# Side-chain replacements in a minibinder against a bacterial toxin

A leucine in a loop of the target, a bacterial toxin, lies where the binder's first and third helices meet the target's surface, offering a nonpolar side chain just beside a pair of glutamates. The binder has 64 residues arranged in three helices. Every structure and binding outcome described here is predicted by computation, and none is measured.

Target sequence: MTSGQKGKRARTRPMRELRVSGPADRDIVSIAEYTTREFGERQARKCRDDFQACFRSLLDNPHLGRSAEELAPGLRRIRQQAHVVFYLPSDDAVLIVRVLHASMDFERRF

Starting binder sequence: MKLTEEQRELANEIGELFYAIAGPTPDAAETFEILAEAVKNMTEEEVRKRRKTVRQIIREAEEQ

The two are predicted to dock like this:
Amino acid sequence: MTSGQKGKRARTRPMRELRVSGPADRDIVSIAEYTTREFGERQARKCRDDFQACFRSLLDNPHLGRSAEELAPGLRRIRQQAHVVFYLPSDDAVLIVRVLHASMDFERRF
Amino acid sequence: MKLTEEQRELANEIGELFYAIAGPTPDAAETFEILAEAVKNMTEEEVRKRRKTVRQIIREAEEQ
């Protein structure tokens, strides 16, 4: 961007901390177990690695996802293949709140 | 943390929405604490509007 602040280190500290809530961790484990049963462990490991890559991207750019303000202030969501990652960014952290399957009626409503 | 009754209900209902969609999670209290922090500064009008949205989504999911 050509804004007057390019080149400034407005965020001079290291990037935000990644936090995965207990519920989100359980969601990811359940997805891995299902994927193992249906497609094997190699695919499940790839899915887990893809989630970690997604989460790292959110640390670099917390607004990468879409707003879910209709549920709660500051809540955001980002689609990762067949799932939707709900998260809350703050100045100091990105908190992964839940990881839900994108095909549920829930997605249709948003 | 100090929440109004309406804010507490909203945080609970969002947690119930997640439960209804994804099934049980062992740490509902942590989900509540996360959501409570997100809603604690909302006005009563903002809360009421979101509660309507969340309740409608829950109702539709349960009717499936």
């Amino acid at each position: 961007m050509t804004s007057g602040q390019k080149g400034k280190r407005a965020r001079t500290r290291p990037m935000r901390e990644l936090r995965v809530s207990g519920p989100a961790d359980r969601d990811i484990v359940s997805i891995a177990e299902y994927t193992t049963r249906e497609f094997g462990e190699r695919q499940a490991r790839k899915c887990r690695d893809d989630f970690q890559a997604c989460f790292r991207s959110l640390l670099d750019n917390p607004h990468l996802g879409r707003s879910a303000e209709e549920l709660a202030p500051g809540l955001r969501r980002i689609r990762q293949q067949a799932h939707v990652v709900f998260y809350l960014p703050s100045d100091d952290a990105v908190l992964i709140v839940r990881v839900l399957h994108a095909s549920m009626d829930f997605e249709r409503r948003f | 943390m100090k929440l109004t009754e309406e804010q507490r209900e909203l945080a609970n209902e969002i947690g119930e929405l997640f439960y209804a969609i994804a099934g049980p999670t062992p740490d509902a209290a942590e989900t509540f604490e996360i959501l409570a922090e997100a809603v604690k500064n909302m006005t009563e009008e903002e809360v009421r509007k979101r509660r309507k949205t969340v309740r409608q989504i829950i109702r539709e999911a349960e009717e499936q």

That leucine is the target's L71, in the loop from E69 to P73. The site also takes in strands bearing F86, L88, L95, V97, R98 and L100, a helix bearing G22, P23 and R26, and the end of the chain around F106, R109 and F110. Each design makes one replacement in the parent sequence, meaning the best binder so far.

Design 1. F18->V alters the binder's first helix, where phenylalanine rests against the target's F86, R98 and L100. Consider this replacement, which is predicted to worsen binding. No reliable bound arrangement emerges. Valine probably cannot reach across the strands as the ring does, and it is less suited to a helix. F18 stays.

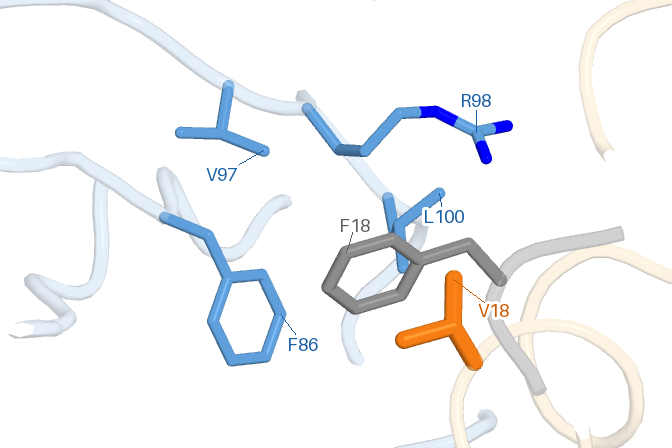
F18->V beside target F86, V97, R98 and L100, with the old side chain in gray, the new one in orange and target residues in blue. These views use one predicted model apiece and draw its polar contacts as dashes; the discussion ignores those that don't recur across predictions.

Design 2. R50->D changes a third-helix arginine that forms a salt bridge with target E69, hydrogen-bonds to its backbone, and lies along E70, L71 and P73. Carrying R50->D, the binder is expected to attach less firmly. Its position on the target becomes uncertain, plausibly because a short, negative side chain now faces an acidic loop. The parent sequence keeps R50.

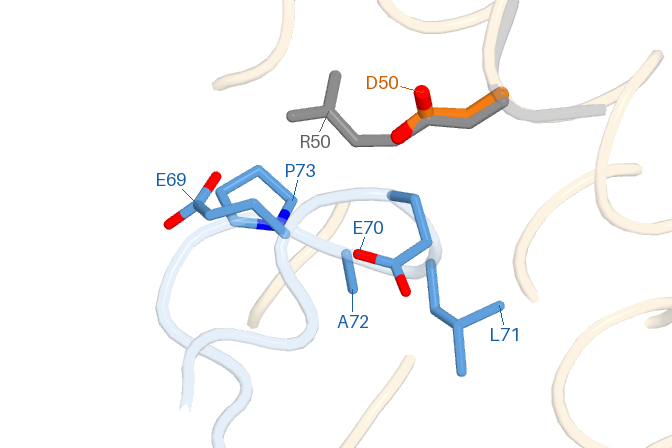
R50->D, overlaid on the parent's pose, with target loop residues E69 to P73.

Design 3. P26->N falls in the loop between the binder's first two helices, where proline only grazes target R26. For this variant, the predicted affinity declines, and the binder has no clear placement. So slight a contact does not explain the loss, although proline's rigidity may help shape the loop. P26 is retained.

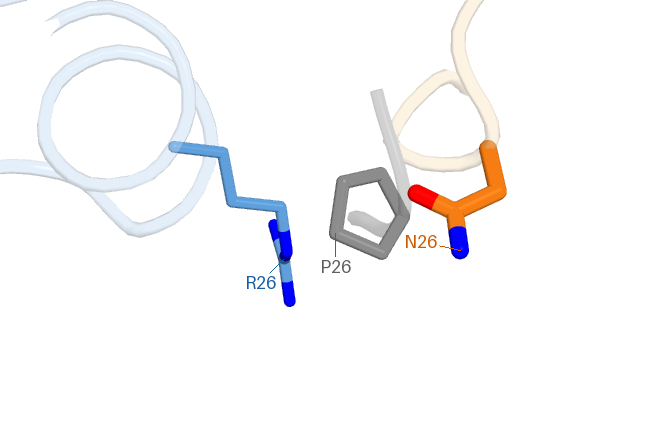
P26->N next to target R26.

Design 4. E30->D shortens a second-helix glutamate that hydrogen-bonds to the backbone of target G22 and leans on P23. Consider this replacement, which tends to worsen binding in the model. The new contacts cannot be assigned with confidence. Aspartate keeps the charge but is one carbon shorter, which suggests that reach matters here. The parent sequence is unchanged.

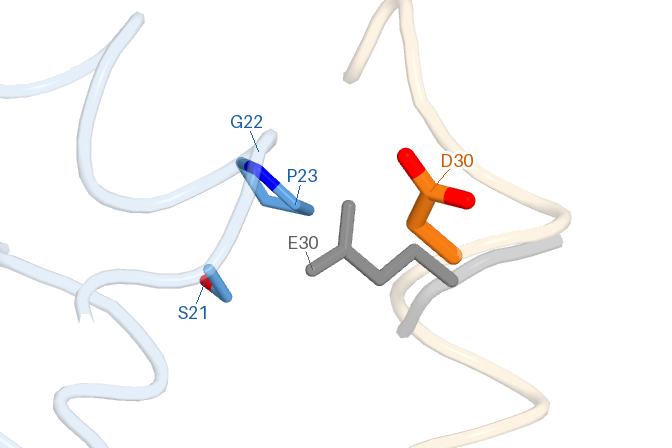
E30->D near target S21, G22 and P23.

Design 5. E30->K reverses the charge of the same glutamate, beside target G22 and P23. Carrying lysine, the binder is predicted to hold the target less firmly, and no dependable complex results. The start of a helix exposes backbone NH groups that generally welcome a carboxylate, so a positive amine is probably a poor partner for this part of the target. E30 stays.

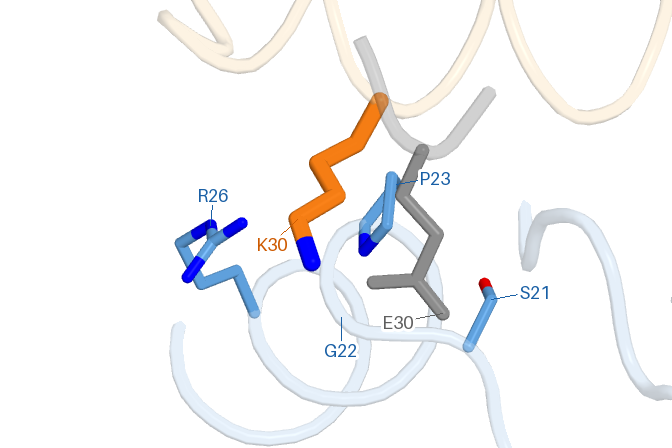
E30->K with target S21, G22, P23 and R26.

Design 6. A38->W puts tryptophan in the binder's second helix, where alanine touches target L88. For the A38->W variant, the computed affinity falls. The bound geometry is unresolved, but a reasonable inference is that the large ring crowds a space that fits a methyl group. The parent sequence keeps alanine.

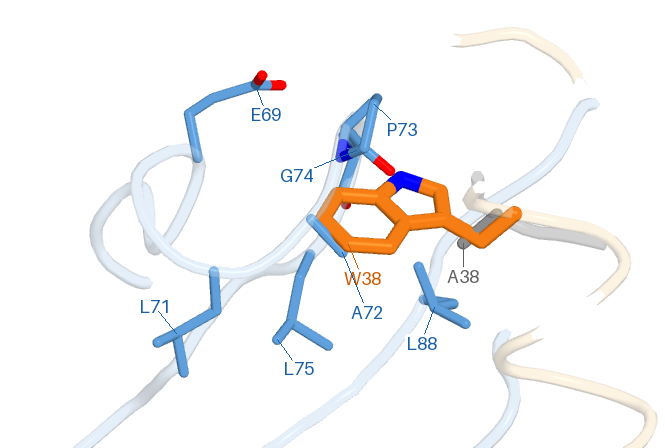
A38->W, overlaid on the parent's pose, with target L88 and nearby residues including L71, P73 and L75.

Design 7. I57->V trims a third-helix isoleucine that sits against target R109 and F110. Consider this replacement, which is expected to weaken binding. The model cannot place the variant with assurance. With one carbon fewer, valine may fall short of the phenylalanine ring and the nonpolar stem of the arginine. The replacement is dropped.

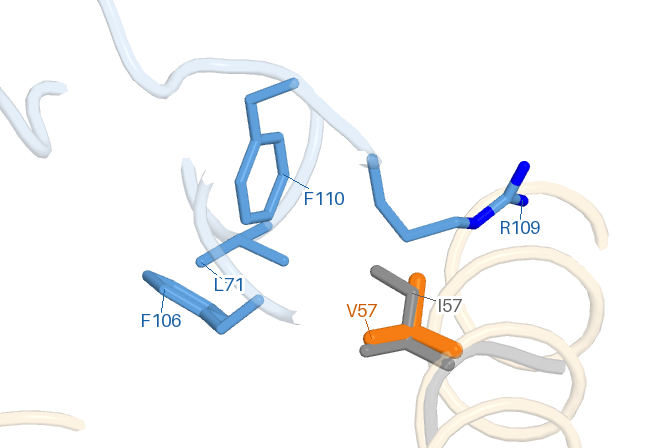
I57->V, overlaid on the parent's pose, with target L71, F106, R109 and F110.

Design 8. I57->L exchanges that same isoleucine, against target R109 and F110, for its isomer. Carrying I57->L, the binder is predicted to attach far more firmly. Leucine touches the same residues, so the contact partners alone do not explain the gain. Its branch lies farther from the backbone, which may improve the fit and suit the helix better. L57 enters the parent sequence.

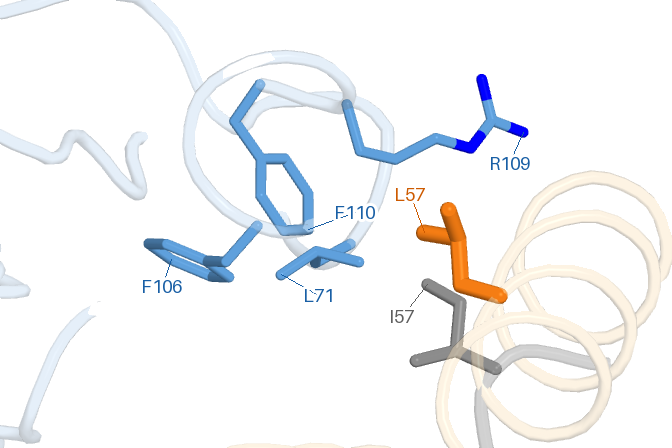
I57->L among target L71, F106, R109 and F110.

Design 9. E30->N replaces a glutamate that, in the new parent sequence, rests on target P23 and forms a salt bridge with R26. For this variant, the predicted affinity drops sharply, and no trustworthy placement emerges. Asparagine is both shorter and neutral, so it probably gives up reach and charge attraction together. E30 is kept.

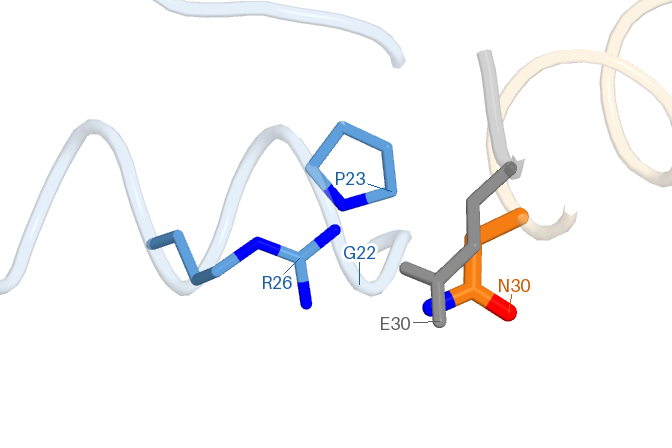
E30->N beside target G22, P23 and R26.

Design 10. F18->L substitutes leucine for the binder's ring over target F86, R98 and L100. Consider this replacement, which is predicted to worsen binding greatly. The variant's contacts are uncertain. Since valine also fares poorly, nonpolar character alone seems insufficient, and this patch likely prefers a broad, flat side chain. F18 remains.

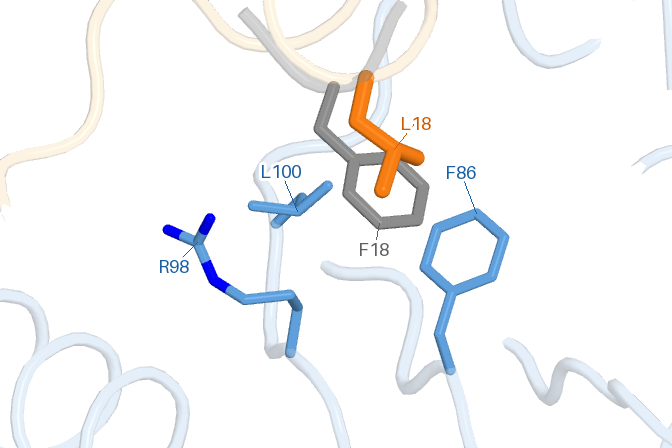
F18->L facing target F86, R98 and L100.

Design 11. E60->D shortens a third-helix glutamate that forms a salt bridge with target R109. Carrying E60->D, the binder is expected to attach about as firmly as before. Aspartate loses the bridge and only brushes target F110. That ion pair apparently contributes little, perhaps because water competes for both charges. The parent sequence keeps E60.

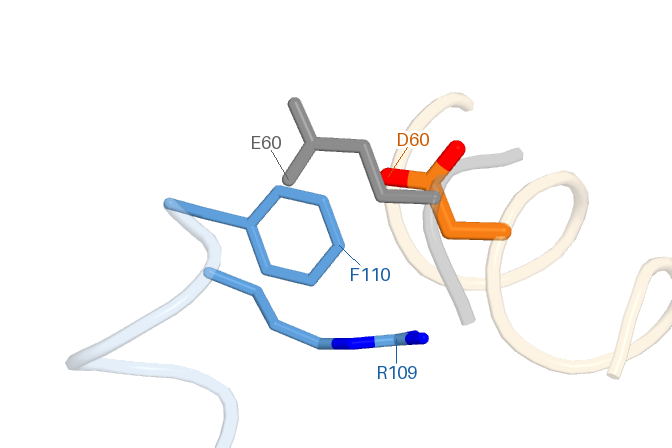
E60->D with target R109 and F110.

Design 12. E30->V puts a nonpolar residue where the binder's glutamate meets target P23 and R26. For the E30->V variant, the modelled affinity declines steeply, and the complex is poorly defined. Valine's side chain can form neither a hydrogen bond nor a salt bridge. Together with aspartate, lysine and asparagine, it suggests that this position needs both length and negative charge. E30 stays.

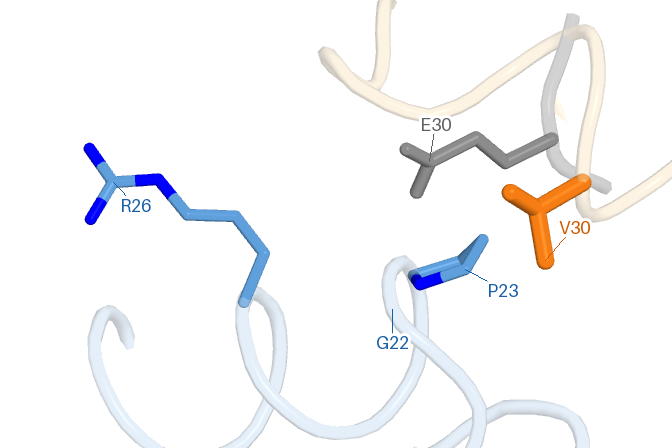
E30->V near target G22, P23 and R26.

Design 13. L57->P changes the third-helix leucine that lies against target R109 and F110. Consider this replacement, which makes predicted binding much worse. The binder finds no convincing position on the target. Proline lacks the backbone NH that a helix uses for hydrogen bonding, so it probably distorts the helix as well as losing leucine's reach. L57 is retained.

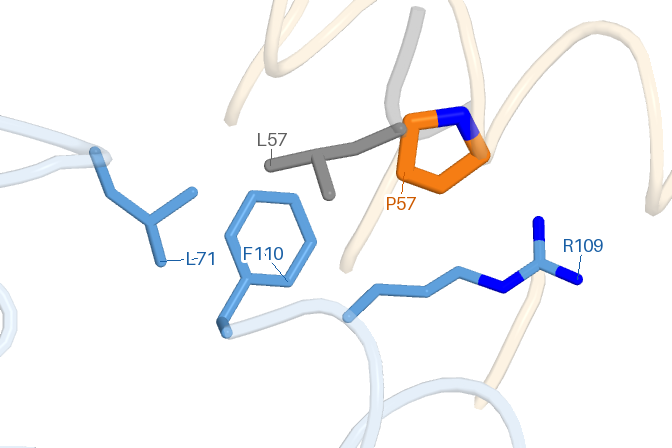
L57->P with target L71, R109 and F110.

Design 14. I21->L alters a first-helix isoleucine that touches target F106 in the parent sequence. Carrying I21->L, the binder is predicted to attach with roughly equal firmness. Leucine meets target L100 as well as F106, but the added contact brings no clear benefit. Either isomer seems to cover this nonpolar patch adequately, and I21 stays.

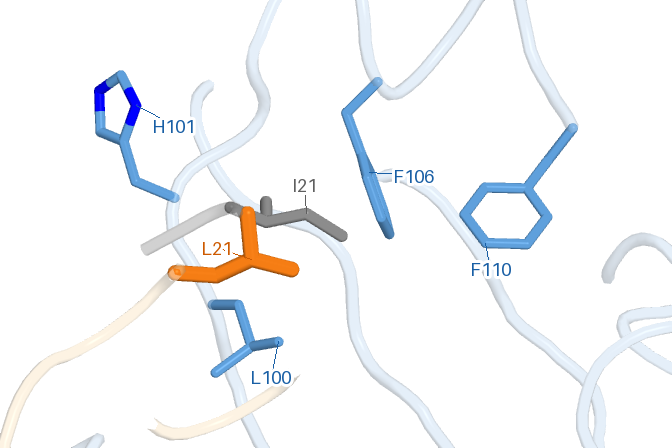
I21->L beside target L100, H101, F106 and F110.

Design 15. M42->L lies in the loop between the binder's second and third helices, where methionine rests on target P73. For this variant, the predicted affinity improves greatly. Leucine keeps the P73 contact, and binder V39 now meets target A72. The more compact, less flexible side chain may let this end of the binder settle closer to the target's loop. L42 joins L57 in the parent sequence.

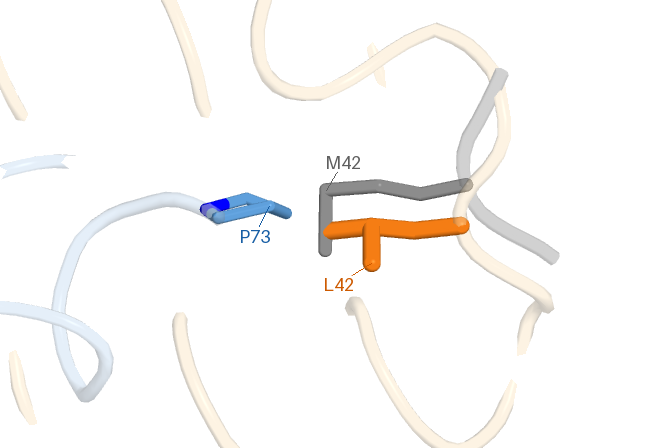
M42->L against target P73.

Design 16. T53->I replaces a third-helix threonine that lies against target E70. Consider this replacement, which tends to leave modelled binding alone. Isoleucine touches the same glutamate, suggesting that neither the hydroxyl nor extra nonpolar bulk matters much here. The parent sequence keeps T53.

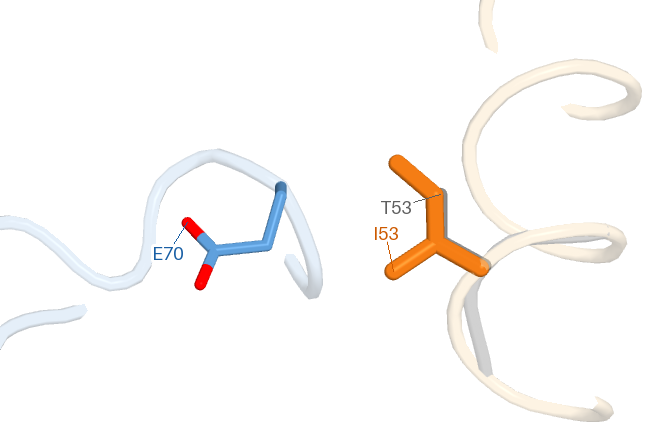
T53->I next to target E70.

Design 17. T31->L changes a second-helix threonine that makes only glancing contact with target P23 and R98. Carrying T31->L, the binder is expected to attach more firmly. Leucine settles against R98, while elsewhere binder I14 loses contact with target L71. Covering the arginine's nonpolar stem, perhaps with a steadier helix, appears to outweigh that loss. L31 is carried forward.

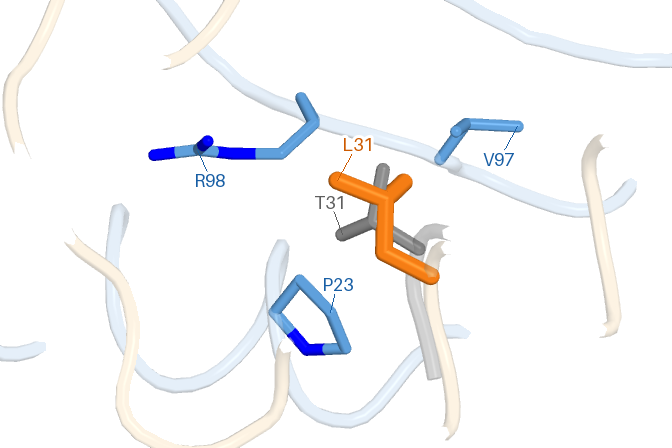
T31->L with target P23, V97 and R98.

The best design overall is design 17, which combines I57->L, M42->L and T31->L. It is predicted to bind far better than the starting sequence, and its interface is modelled with confidence.

Final binder sequence: MKLTEEQRELANEIGELFYAIAGPTPDAAELFEILAEAVKNLTEEEVRKRRKTVRQLIREAEEQ

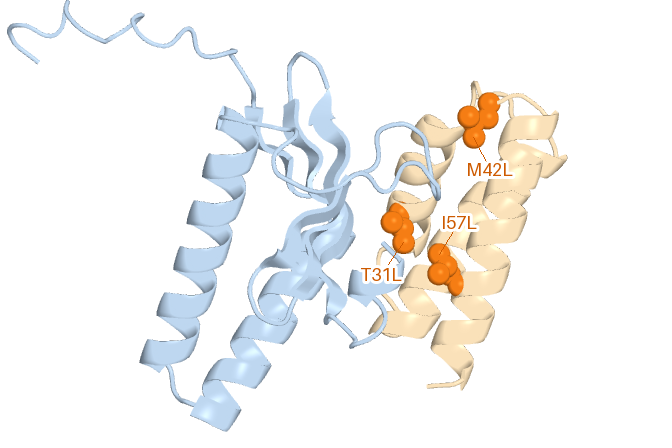
The whole final complex, with the target in pale blue, the binder in pale orange and the replaced side chains L31, L42 and L57 as orange spheres.

For this target, the predictions favor a binder that covers the site with well-fitted nonpolar side chains. Over the target's strands, that means an aromatic ring at binder position 18 against F86, R98 and L100, and leucine at 31 along R98. Leucine is also favored at 42, against target P73, and at 57, against target R109 and F110. In the model, binder L17 and V54 cover target L71, and binder I34 covers target L95 and V97, though no replacement tests these positions.

The predictions also favor long, charged side chains at two places: binder E30 at the start of the target helix bearing G22, P23 and R26, and binder R50 at the acidic loop around target E69. Positions 21, 53 and 60 each tolerate the one alternative tried. The changes to avoid, by these predictions, are smaller aliphatic residues at 18, asparagine in place of the loop proline at 26, a shorter, neutral or positive side chain at 30, tryptophan's bulk at 38, aspartate at 50, and valine or proline at 57.